User: How does a nanobody grip a site that mixes aromatic rings, which favor burial, with acidic side chains, which need water or a polar partner? The target is a DUF427 domain-containing protein from Pseudomonadota.

Target sequence: MTHTAIWHGKVIAASDRTLEVGGYVYFPRESVQMELLTASARTADDLKCPHGVRFYDLADGGAVSKRAAWSYEAPQPAMKPVDHWIGFWEDVEIK

Starting nanobody: DVQLQASGGGSVQAGGSLRLSCVASQNIYSLRAIGWYRQVPGSQRERVALIFLDGPYYAGSVEGRFTISRDNAKNSIYLQMNNLKPEDSAVYYCRAYRNRSYWGQGTQVTVSS

The predicted pose of the binder on its target:
Amino acid sequence: MTHTAIWHGKVIAASDRTLEVGGYVYFPRESVQMELLTASARTADDLKCPHGVRFYDLADGGAVSKRAAWSYEAPQPAMKPVDHWIGFWEDVEIK
Amino acid sequence: DVQLQASGGGSVQAGGSLRLSCVASQNIYSLRAIGWYRQVPGSQRERVALIFLDGPYYAGSVEGRFTISRDNAKNSIYLQMNNLKPEDSAVYYCRAYRNRSYWGQGTQVTVSS
């Protein structure tokens, strides 16, 4: 599938190899400007996730969007197709 | 665009209950995150309850007292608020995410001691 992720007017990911799993769009990690992502502090709810969810903050200059991206980093079989791929939400637009 | 209409706010005595409703202009089965946020004057808007990924997720201050739910047939999102406290007083906003975030206009909740 083909998608572009836009954050504060900036293209932060673009790929023709995206997947939709469970109704969410996932970008291959190599298609993402990972330098804009910093691992978020883990919460108790994050630790309960059976797929090893890791949330990321987006930051660029003075703009910060906390927990606006996520990745399954120890997925069970249902999420294995998107192992370490990046999903976006919050103030990110996916086209 | 998704339009959201929030309702069900009002005044209630501490210990009381309210049920907030939010009706979406499109089928909510295509919405991938659905939640309630609240704001008091002078503070940032805070997440109260969210259906997202494996959720629901709740703020610690409301866990056990508030319940978020959805009814796809009615294009509606609900927040059942029980055992209300004065510190729950705020403007409550519903939010939906499909490919971007959409916000409802607020509904006021006032809890008297």

Model: It has to cover the rings without stranding the charges. All structures and binding effects here come from computation, not experiment. Numbering is sequential along each chain and follows no antibody scheme. Every edit is made to the incumbent, the best binder so far.

User: What does Phe52Leu do in CDR2?

Model: Predicted affinity is far lower. The binder's Phe52 rests against target Tyr24, Phe55, Trp70 and Trp89, whereas the leucine design has no reliable pose. The smaller side chain may leave this aromatic patch underfilled in the starting loop.

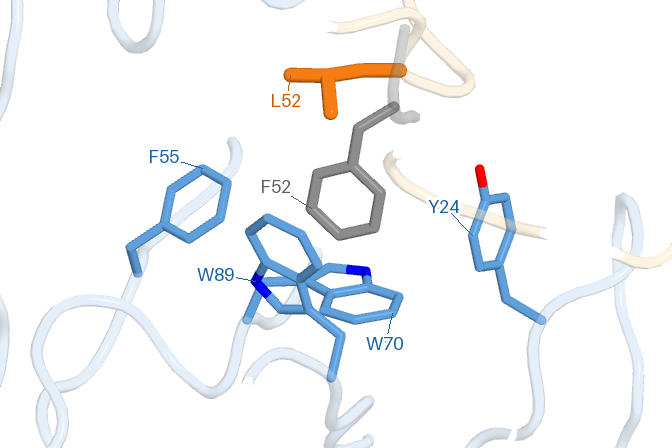
Phe52Leu laid onto the incumbent's pose, with the old side chain gray, the new one orange, and target Tyr24, Phe55, Trp70 and Trp89 blue. Dashes in these pictures mark polar contacts in a single prediction; the text counts only contacts that most of the models share.

User: And Ile28Val, in CDR1?

Model: It is predicted to be neutral, so the incumbent stays. Neither side chain keeps in contact with the target, and shifts in the contacts of binder Arg32 and Arg95 have no apparent net effect.

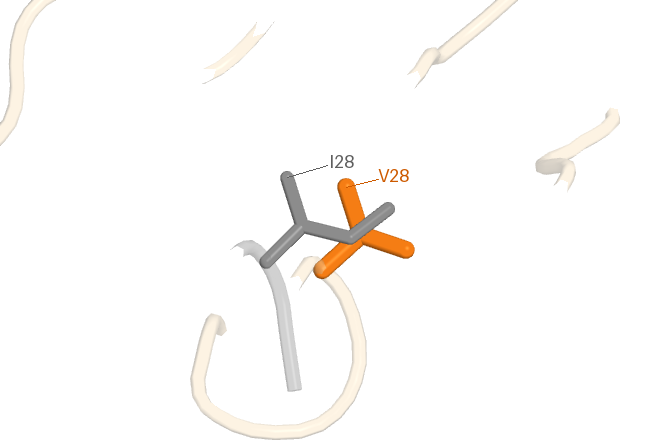
Ile28Val, with no target residue near enough to draw.

User: How does Arg100Gly fare in CDR3?

Model: It ranks far lower. The arginine lies against target Glu93, while glycine only grazes target Val92, and binder Leu53 loses its backbone hydrogen bond to target Tyr24. Removing a positive side chain beside an acid may hurt, as may loosening the loop.

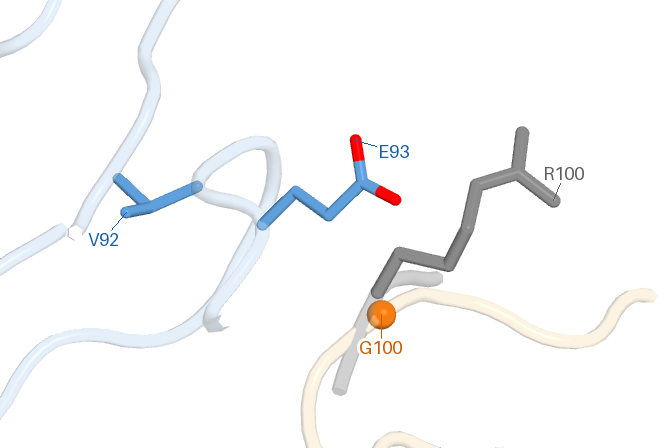
Arg100Gly beside target Val92 and Glu93.

User: What about Tyr97Arg?

Model: The design is predicted to bind much more weakly. This CDR3 tyrosine covers target Trp89 and Glu90 and hydrogen-bonds to the backbone of target Val92. With arginine, the binder's placement is uncertain, suggesting that a complementary charge cannot replace the ring's fit.

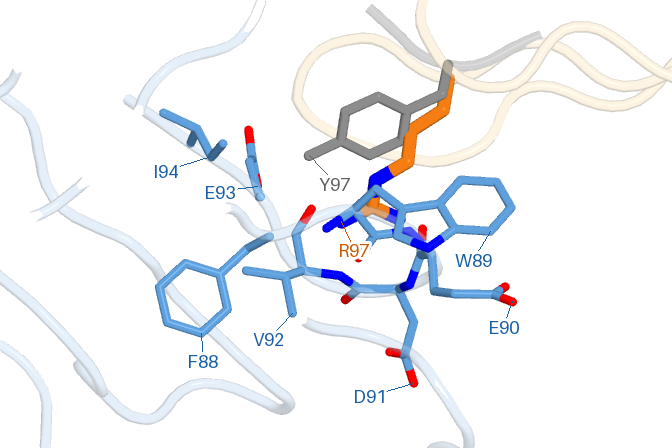
Tyr97Arg laid onto the incumbent's pose, along target Phe88 through Ile94.

User: Suppose Phe52Leu comes with Asp54Gly and Ser101Ala.

Model: That combination ranks lower. Binder Leu52 makes no lasting contact with the aromatic patch, Gly54 gives up the aspartate's faint contacts with target Cys49, Pro50 and Tyr72, and binder Ala101 lacks the serine's hydrogen bond to the backbone of target Glu90. Hydrogen bonds to target Tyr24 also disappear while others form elsewhere. The cost cannot be divided among the edits.

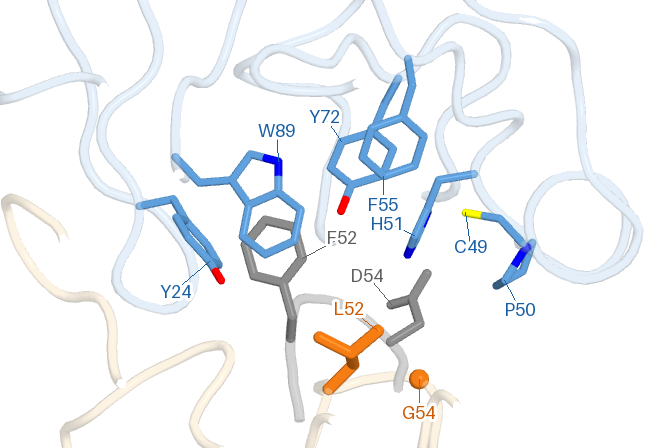
Phe52Leu and Asp54Gly near target Tyr24, Cys49, Pro50, Phe55, Tyr72 and Trp89.

User: What happens with Ala33Val, Asp54Thr and Arg95Leu?

Model: Together they are predicted to be strongly deleterious, and no dependable complex emerges. In the incumbent, Ala33 in CDR1 touches target Trp89, and Arg95 in CDR3 forms a salt bridge with target Glu90. Crowding the ring or losing the charge pair could be responsible, though no edit is isolated.

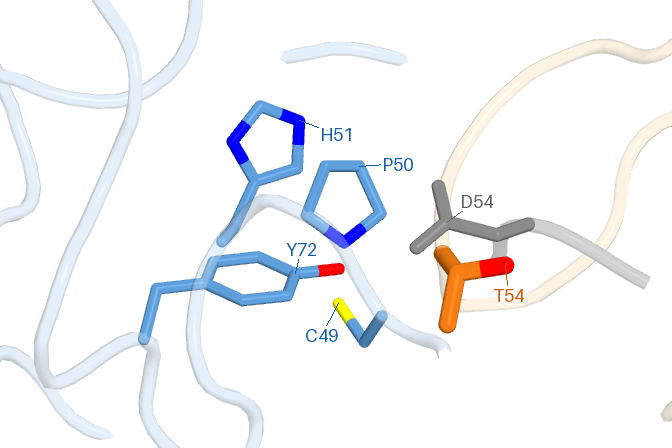
Asp54Thr beside target Cys49, Pro50, His51 and Tyr72.

User: And Tyr97Met?

Model: Predicted affinity is much lower, with the pose unresolved. Methionine is hydrophobic but has no flat ring to lay against target Trp89 and no hydroxyl. Along with the arginine result, this suggests a specific fit for tyrosine.

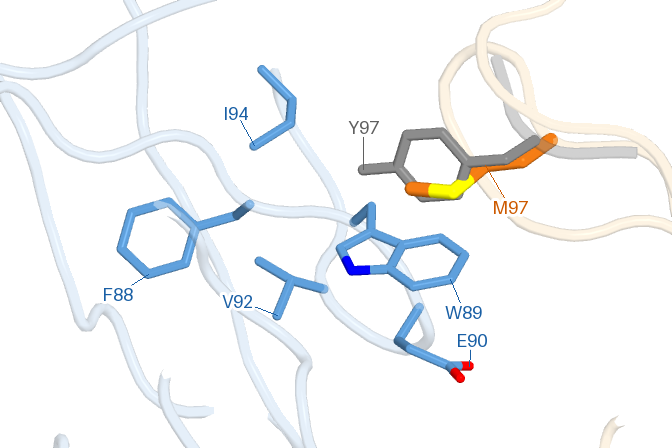
Tyr97Met near target Trp89, Glu90 and Val92.

User: What does Leu53Arg do?

Model: It ranks far below the incumbent. This CDR2 leucine nestles among target Tyr24, Phe55 and Trp70, and the arginine design cannot be placed with confidence. Burying a charge among those rings is probably costly.

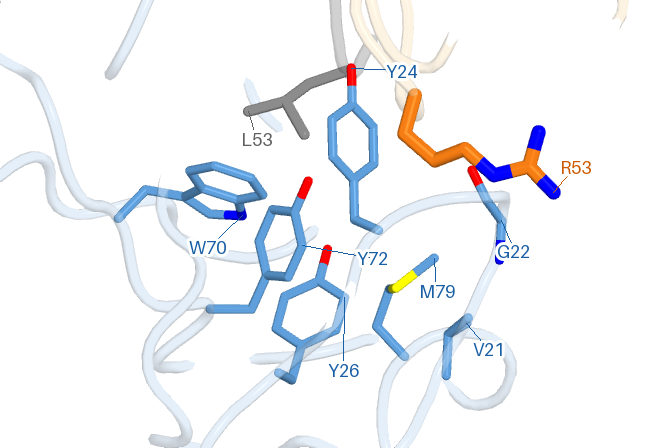
Leu53Arg among target Tyr24, Tyr26, Trp70 and Tyr72.

User: How about Asn99Gln in CDR3?

Model: It is predicted to bind more weakly. Both residues make a backbone-to-backbone hydrogen bond with target Ile94, while CDR1 rearranges its hydrogen bonds around target Gly22 to Tyr24. The contacts do not clearly explain the loss.

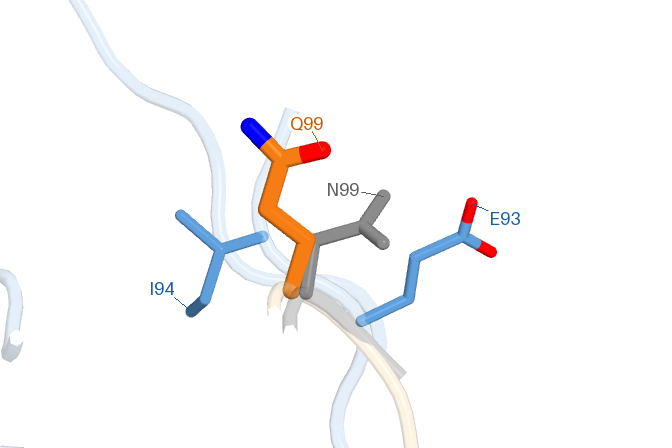
Asn99Gln beside target Glu93 and Ile94.

User: What of Arg32Tyr, Phe52Trp and Leu53Tyr together?

Model: The set is predicted to be strongly deleterious. All the original residues touch target Tyr24, and their replacements yield no trustworthy pose. The added aromatic bulk may overfill the site, but no single edit can be blamed.

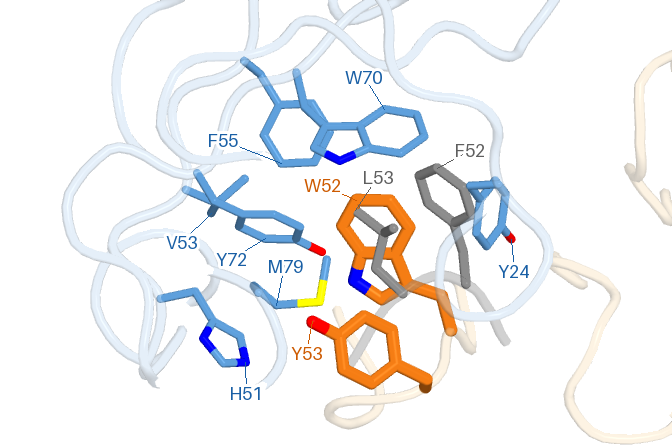
Phe52Trp and Leu53Tyr near target Tyr24, Phe55, Trp70 and Tyr72.

User: And Phe52Leu with Gly55Met and Pro56Leu?

Model: This design is predicted to bind far more tightly and becomes the incumbent. Binder Leu52 meets target Tyr24, Phe55 and Trp89, though no longer Trp70. Where glycine and proline make no lasting contact, binder Met55 reaches target Cys49 and binder Leu56 brushes target Asp45. Binder Tyr57 also gains a hydrogen bond to target Asp46. Since Phe52Leu alone ranks far lower, its effect appears to depend on its CDR2 neighbors.

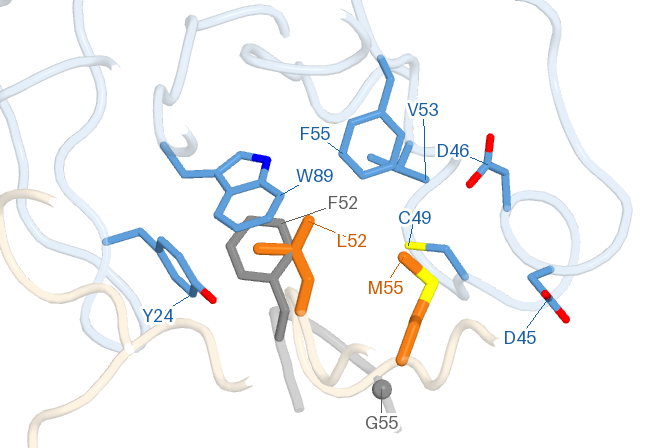
Phe52Leu and Gly55Met with target Tyr24, Asp45, Asp46, Cys49, Phe55 and Trp89.

User: From there, what do Ala33Leu, Leu52Glu and Tyr97Glu do?

Model: The design ranks far lower and has no settled pose. Each replaced residue touches target Trp89. Plausible causes include crowding that ring, burying a carboxylate and repelling target Glu90, but they cannot be separated.

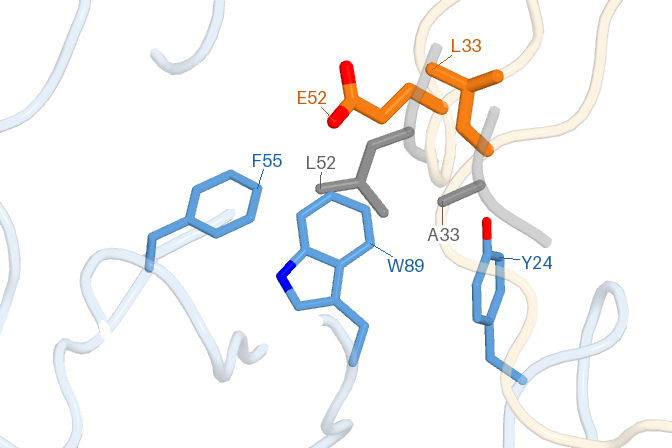
Leu52Glu and Ala33Leu near target Tyr24, Phe55 and Trp89.

User: What about Ser101Ala alone?

Model: It is predicted to be beneficial and is carried forward. The serine's hydrogen bond to the backbone of target Glu90 gives way to a glancing contact. Binder Arg32 trades a hydrogen bond with target Tyr24 for one with target Gly22, and binder Leu52 leaves that tyrosine. Binder Arg47 also no longer sits close to target Arg67. Reduced repulsion may help, but the contacts offer no firm explanation.

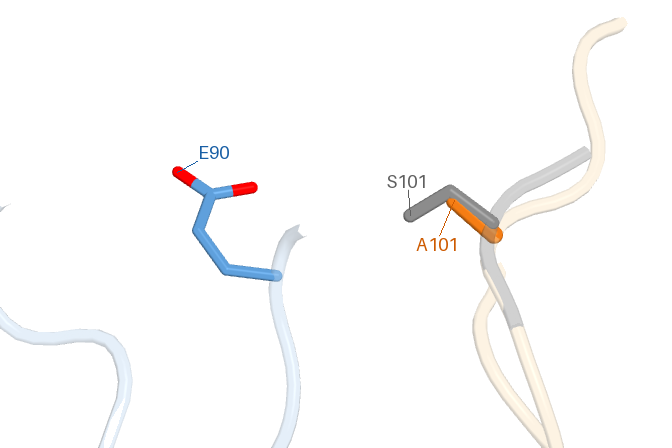
Ser101Ala beside target Glu90.

User: How do Leu53Glu, Tyr57His and Arg95Leu fare?

Model: Predicted affinity is far lower, and the binding geometry is uncertain. The edits put an acid into the aromatic patch, replace the tyrosine that meets target Asp45 and Asp46, and remove the salt bridge partner of target Glu90. Any of these could matter.

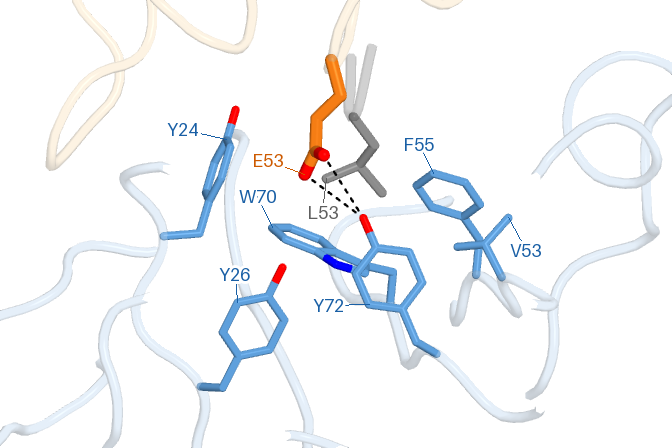
Leu53Glu among target Tyr24, Phe55, Trp70 and Tyr72.

User: What if Leu52Phe restores the original ring?

Model: It ranks lower, so leucine stays. Phenylalanine adds target Tyr24 and Trp70 to its contacts, but binder Ala33 loses a backbone hydrogen bond to target Tyr24, and binder Met55 parts from target Asp46. The ring favored in the starting loop may crowd the remodelled one.

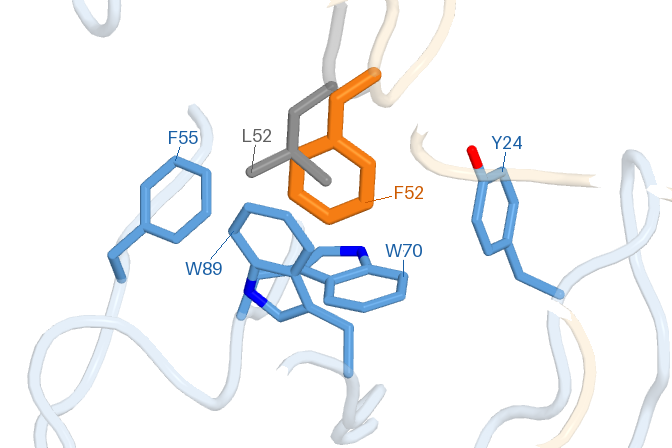
Leu52Phe with target Tyr24, Phe55, Trp70 and Trp89.

User: And Met55Tyr?

Model: It is predicted to be strongly deleterious. The incumbent's methionine tucks against target Asp46, Cys49 and Phe55, whereas tyrosine merely skims target Asp45. Binder Tyr57 loses its hold on both aspartates, and new contacts elsewhere do not compensate. A slender, flexible chain seems to fit where a rigid ring cannot.

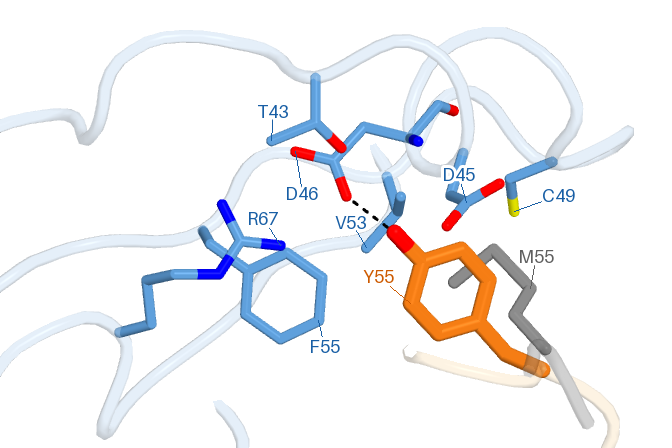
Met55Tyr near target Asp45, Asp46, Cys49 and Phe55.

User: What comes of Arg32Leu, Ala33Thr and Tyr57Ile?

Model: The design is predicted to bind more weakly. Binder Leu32 and Thr33 stay against the target, but the arginine's hydrogen bond to target Gly22 goes, as does the tyrosine's to target Asp46. Binder Met55 slips from target Asp46 and Cys49, and binder Arg47 again nears target Arg67. Disturbed CDR2 contacts may explain this, though no edit is isolated.

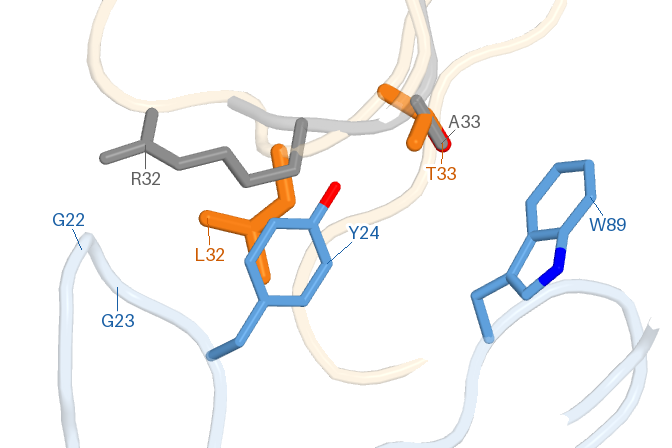
Arg32Leu and Ala33Thr with target Gly22, Gly23, Tyr24 and Trp89.

User: Which design is best overall?

Model: The one carrying Phe52Leu, Gly55Met, Pro56Leu and Ser101Ala. It ranks far higher than the start, with a confidently predicted interface.

Final sequence: DVQLQASGGGSVQAGGSLRLSCVASQNIYSLRAIGWYRQVPGSQRERVALILLDMLYYAGSVEGRFTISRDNAKNSIYLQMNNLKPEDSAVYYCRAYRNRAYWGQGTQVTVSS

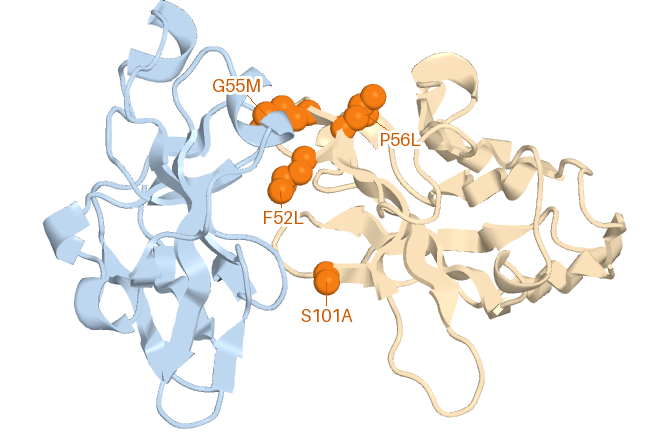
The final complex, with the target pale blue, the binder pale orange, and side chains that differ from the start as orange spheres.

User: So what does this target want from a binder?

Model: The predictions favor aliphatic cover for its aromatic patch, supplied by binder Ala33, Leu50, Leu52 and Leu53, with Arg32 at the edge. Leucine beats phenylalanine at binder position 52 only in the remodelled loop, where flexible Met55 reaches target Cys49.

Around the target's acids, they favor keeping binder Tyr57 by target Asp46, binder Arg95 by target Glu90 and binder Arg100 by target Glu93, although only Arg100 is edited alone. They also prefer tyrosine at binder position 97, over target Trp89, along with asparagine at 99 and alanine at 101.

They argue against charges in the aromatic patch, tyrosine at binder position 55 and glycine at 100. Extra contacts at one position count for little if they cost the neighbors their fit.